Interface mutations in a minibinder against PsiF

A lysine on a loop stands out in this site on phosphate starvation-inducible protein PsiF, from Gammaproteobacteria: it offers a binder both a long side chain and an accessible backbone. Beyond the loop, the site continues across helices.

Target sequence: MTVCSKDASAKALKGDERKAFMSSCLKKDAPAPEKKGLTPQQQKMGECNGQATQQSLKGDDRKKFMSACLKKQG

Starting 90-residue minibinder: GSPMSKAENLELIQQIKNLVLSAIKGINGSKDPKYIALHKLAKKYAAEISAAERKIEAMKASDKAAMDKIVDRAMDMALELNKLHKAIEN

All structures and binding outcomes here are computational predictions, and none comes from an assay. Mutations are always in the binder, and each mutant is compared with the template, meaning the best design so far.

1. S2Q is predicted to have a neutral influence on binding. This loop position hydrogen bonds to target K64 through its backbone, which glutamine can do as well as serine. Binder G1 loses its bond to target D61 at no evident cost.

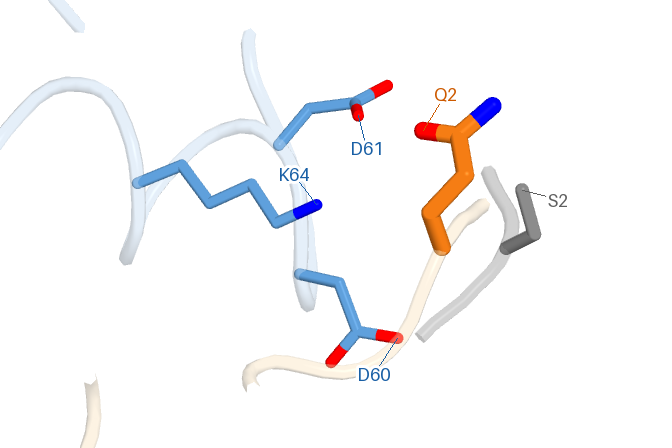
S2Q, with the old side chain gray, the new one orange, and target D60, D61 and K64 blue. These views use one predicted model apiece and draw its polar contacts as dashes; the text counts only contacts that most of the models share.

2. L12D+I27L does not alter predicted affinity. In helix 1, D12 gives up packing against target K63 but gains a hydrogen bond to S67 and a salt bridge to K71. These may offset the losses, including L27 only grazing target K36.

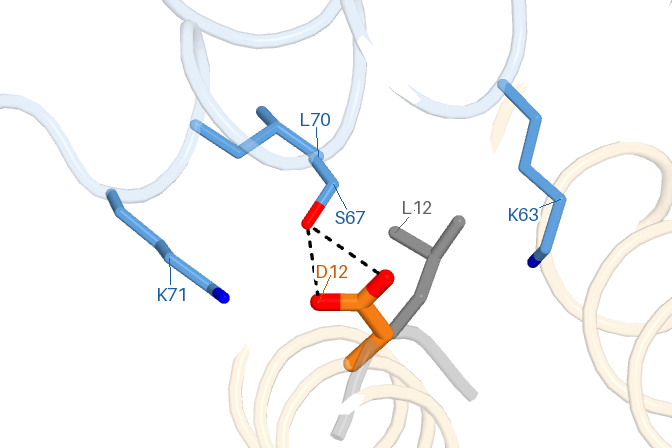
L12D beside target K63, S67, L70 and K71.

3. Let's talk about L12A. It hurts predicted binding. Leucine rests against target K63 and S67, while alanine scarcely reaches S67. Unlike aspartate, it offers no polar contacts in return, which probably explains the drop.

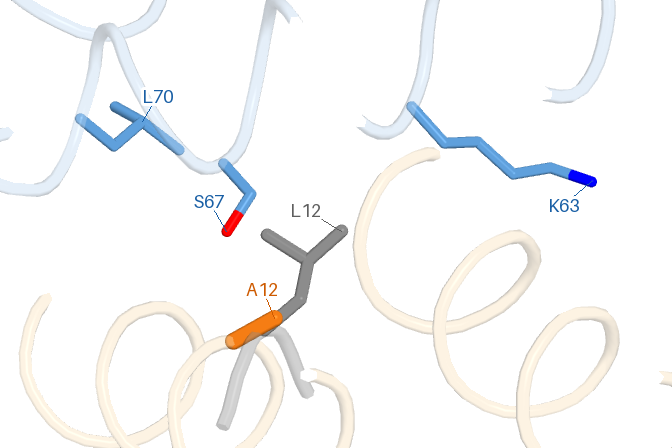
L12A beside target K63, S67 and L70.

4. With A78I+N82Q in helix 3, the binder is predicted to match the template. Although larger, I78 makes less contact with target M45. Q82 keeps the hydrogen bond to the backbone of target Q42 but loses the packing. New contacts from binder Q15 to target S67 and L70 may compensate.

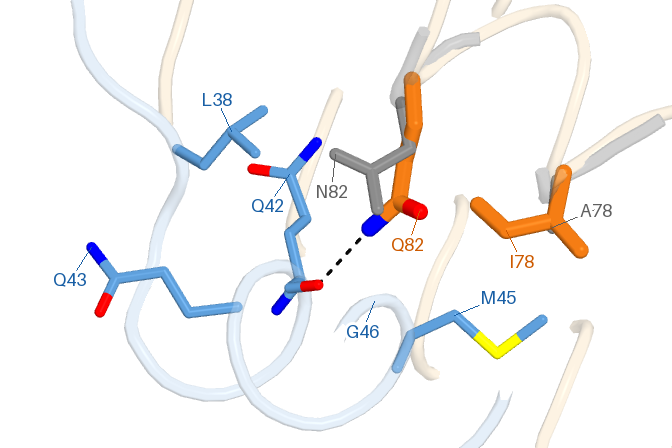
A78I+N82Q with target L38, Q42, M45 and G46.

5. G26E+E89L, set against the template, is a stronger predicted binder and becomes the new template. Where glycine hardly met the target, E26 lies against target K36 and T39 and makes a backbone hydrogen bond to K36. L89 stays against target G37 but loses its hydrogen bond. Better coverage of the loop may help, though neither mutation can take sole credit.

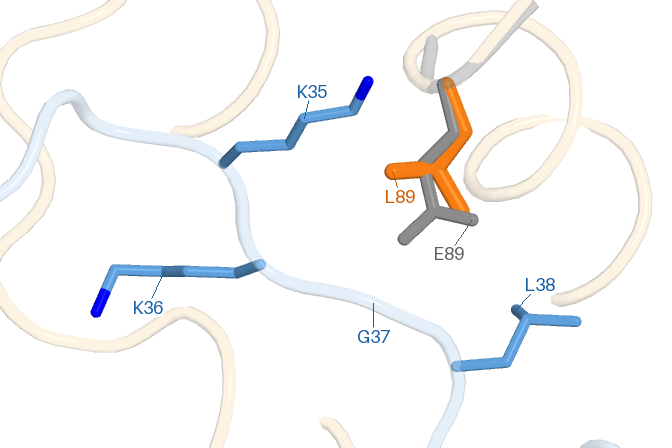
E89L beside target K35, K36, G37 and L38.

6. For A23D+E26L, the computed verdict is strongly destabilizing for binding. D23 adds a hydrogen bond to target Q42, but L26 loses the hold on target K36, and binder S30 releases target E34 and K36. Crowding a charge into alanine's space may disturb this region, though either mutation could be responsible.

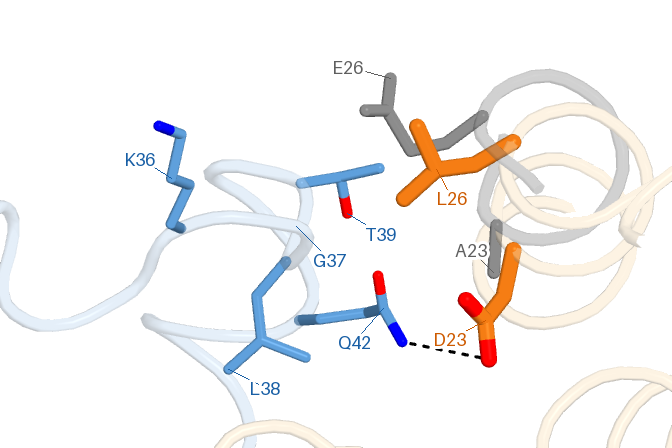
A23D+E26L with target K36, G37, T39 and Q42.

7. S30N, in the loop after helix 1, is predicted to disfavor binding. Serine hydrogen bonds to target E34 and sits against K36, whereas asparagine only brushes them. Binder I27 also loses target K36, suggesting that the larger amide fits poorly.

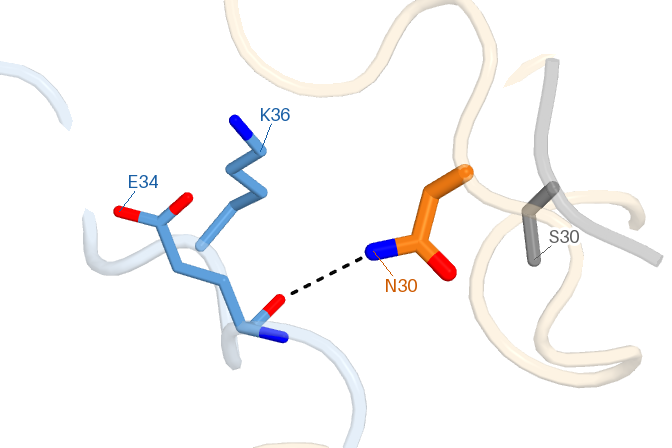
S30N beside target E34 and K36.

8. E11A+S22Y leaves expected affinity about the same. In helix 1, A11 gives up the salt bridge and packing with target K71, while Y22 replaces a hydrogen bond to target Q41 with packing. Either both changes matter little or their effects cancel.

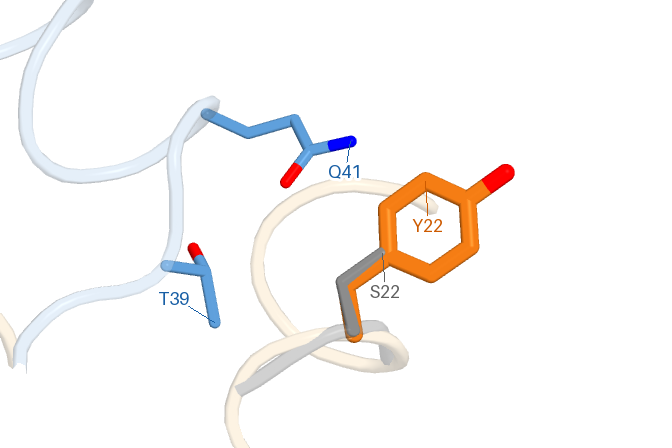
S22Y beside target T39 and Q41.

9. Now take E26K. It doesn't change predicted binding. Lysine lies along target K36, G37 and T39, although the backbone bond to K36 goes, as does a bond from binder N82 to target Q42. Tolerance of this reversal suggests that charge matters little here.

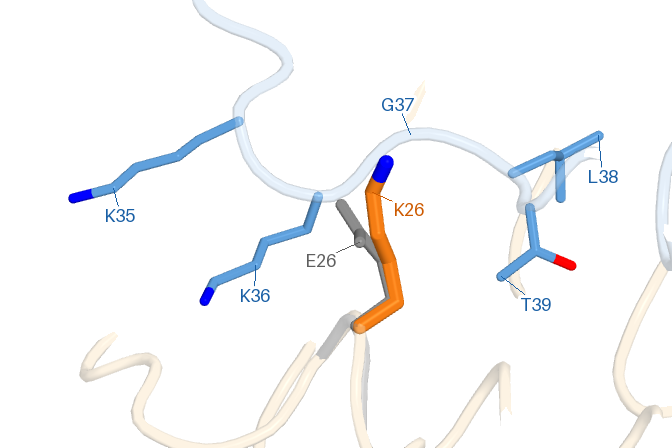
E26K with target K35 through T39, the old binder overlaid on the new pose.

10. With Y35N+H85Y in place, the binder is predicted to fall far short of the template. Y35 in helix 2 and H85 in helix 3 both hydrogen bond to the backbone of target K36. N35 makes no lasting contact, and Y85 meets target L38 and Q42 without hydrogen bonds. Binder I27 and S30 lose contacts too, so the grip on the whole loop seems to loosen.

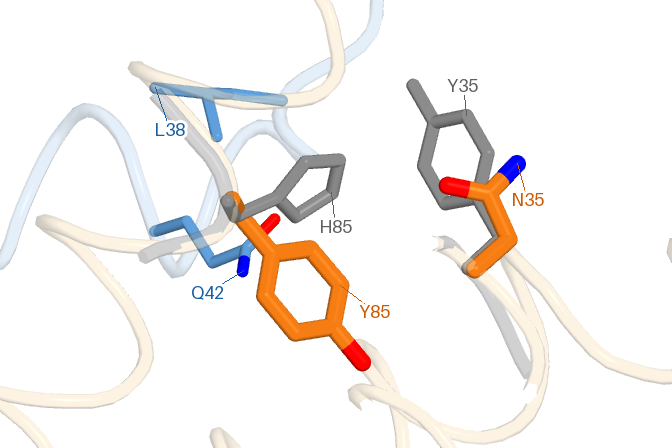
Y35N+H85Y with target L38 and Q42, the old binder overlaid on the new pose.

11. L19H+A78L is a far weaker predicted binder than the template. Both original residues contact target M45, and L19 also meets target Q41 and Q42. The mutant cannot be placed reliably, so there are no new contacts to interpret. A polar ring and added bulk may crowd the methionine.

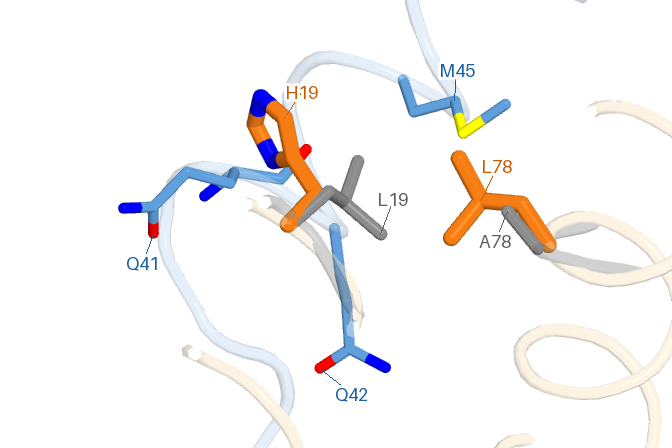
L19H+A78L overlaid on the template's pose, with target Q41, Q42 and M45.

12. The computed verdict on M4E is destabilizing for binding. In the N-terminal loop, methionine lies against target K63 and K64. Glutamate holds neither despite its complementary charge, and binder S2 loses its bonds to target K64. New contacts elsewhere, such as binder N9 with target K63, apparently cannot replace that packing.

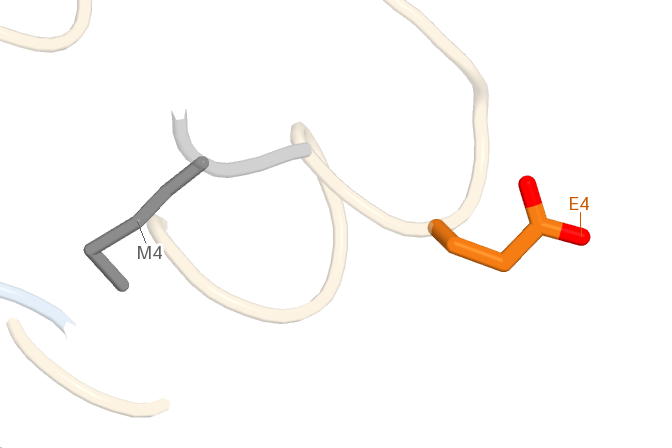
M4E, the old binder overlaid on the new pose, with no target residue near enough to draw.

13. I27V has a neutral influence on modelled binding. Valine is one carbon smaller but still rests on target K36, which seems sufficient. Binder S22 also picks up a hydrogen bond and packing with target T39.

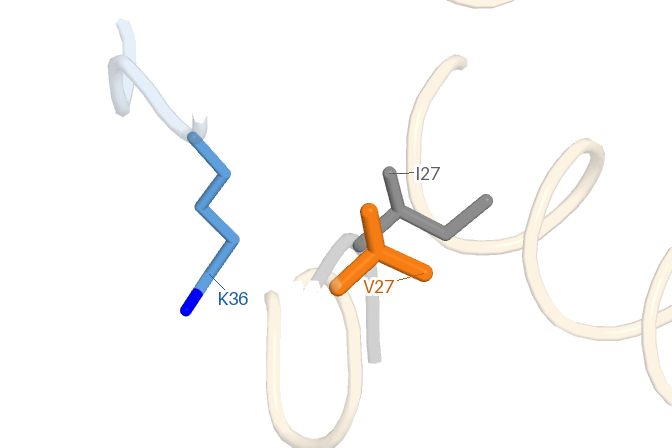
I27V beside target K36.

14. E26F decreases predicted affinity. Phenylalanine keeps the backbone bond to target K36 and the packing on K36 and T39, and adds G37. The contacts don't explain the loss.

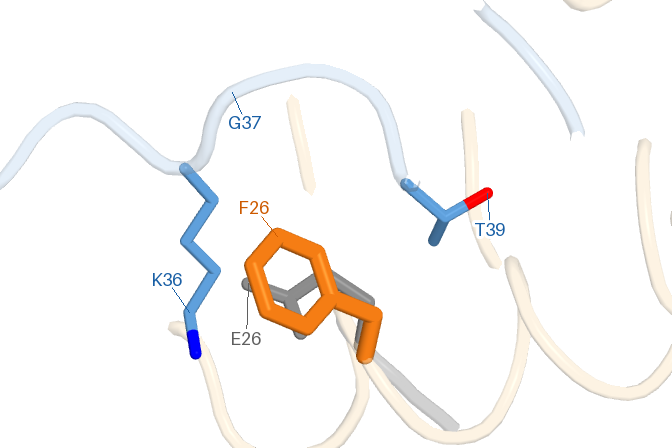
E26F with target K36, G37 and T39, the old binder overlaid on the new pose.

15. Let's look at D68S. It helps predicted binding, and this mutant becomes the template. In helix 3, aspartate forms a salt bridge with target K63 but sits close to the negative target D60. Serine hydrogen bonds to both, probably relieving the repulsion. Binder M4 also gains contact with target D60.

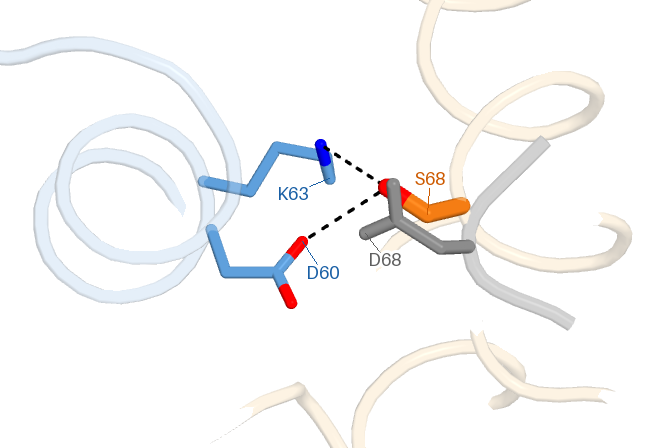
D68S beside target D60 and K63.

16. With L19T+E26G in place, the binder is predicted to outperform the template, and replaces it. T19 keeps leucine's contacts with target Q41, Q42 and M45, while G26 only skims target K36 and T39. Binder I16 now reaches target M45, and binder S22 bonds to target T39. Smaller side chains may let helix 1 settle better, though the two effects can't be separated.

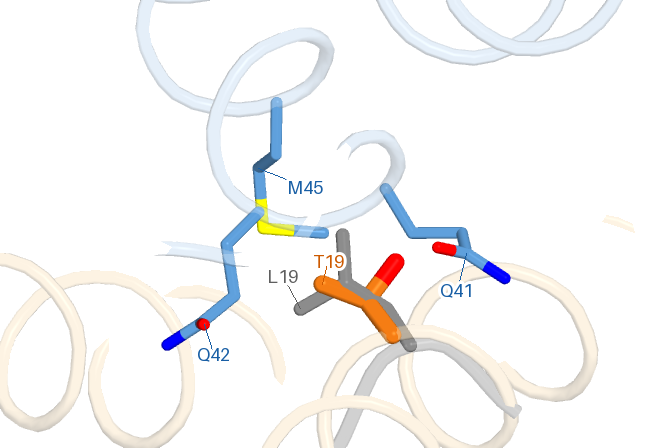
L19T beside target Q41, Q42 and M45.

17. M4Q+Y35K, set against the template, is a much weaker predicted binder. Q4 keeps target K63 and K64 but loses D60. K35 retains none of tyrosine's contacts with target E34 and K36, and binder S2, I27 and S30 also lose contacts. The missing ring is a plausible cause, but it is not tested alone.

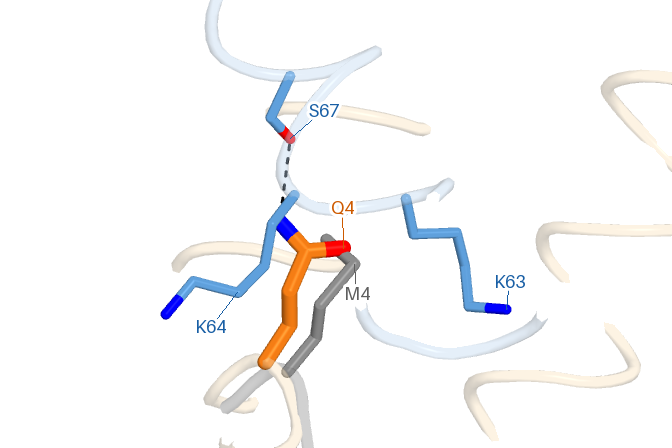
M4Q with target K63, K64 and S67, the old binder overlaid on the new pose.

The best design is mutant 16, predicted to bind far better than the start. It carries L19T+D68S+E89L, with position 26 back at glycine.

Final sequence: GSPMSKAENLELIQQIKNTVLSAIKGINGSKDPKYIALHKLAKKYAAEISAAERKIEAMKASDKAAMSKIVDRAMDMALELNKLHKAILN

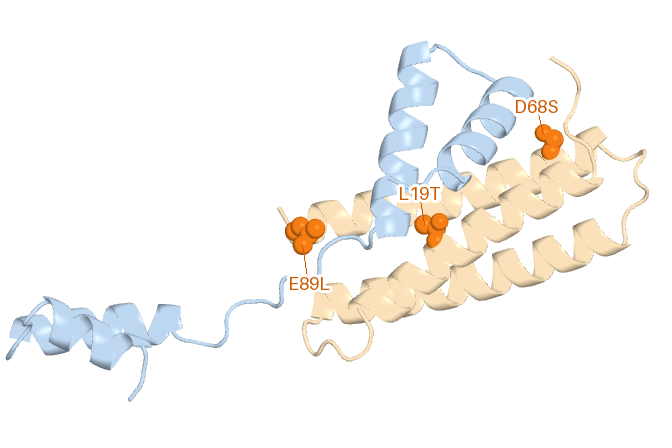
The final complex, with the target pale blue, the binder pale orange and side chains that differ from the start as orange spheres.

So what does PsiF want? Around target K36, the predictions favor hydrogen bonds supported by packing: binder Y35 and H85 on the loop's backbone, a small S30 on target E34, and an aliphatic residue at 27. Both mutants that replace Y35 fare far worse, although each carries a second mutation. Binder position 26 accepts glycine, glutamate or lysine, but phenylalanine is disfavored, as is A23D+E26L. Leucine at 89 is compatible with target G37.

At target Q42 and M45, the predictions favor compact binder residues, namely T19, A23 and A78, with I16, M75 and L79 supplying nonpolar surface and N82 supplying hydrogen bonds. A78I+N82Q is tolerated, but avoid L19H+A78L.

Near target D60 and K63, they favor a small, neutral hydroxyl at binder 68 over an acid, and methionine at 4 over glutamate. Binder position 12 does best with a side chain that either packs or makes polar contacts, so avoid trimming it to alanine. A nearby target lysine is not, by itself, a reason to add negative charge.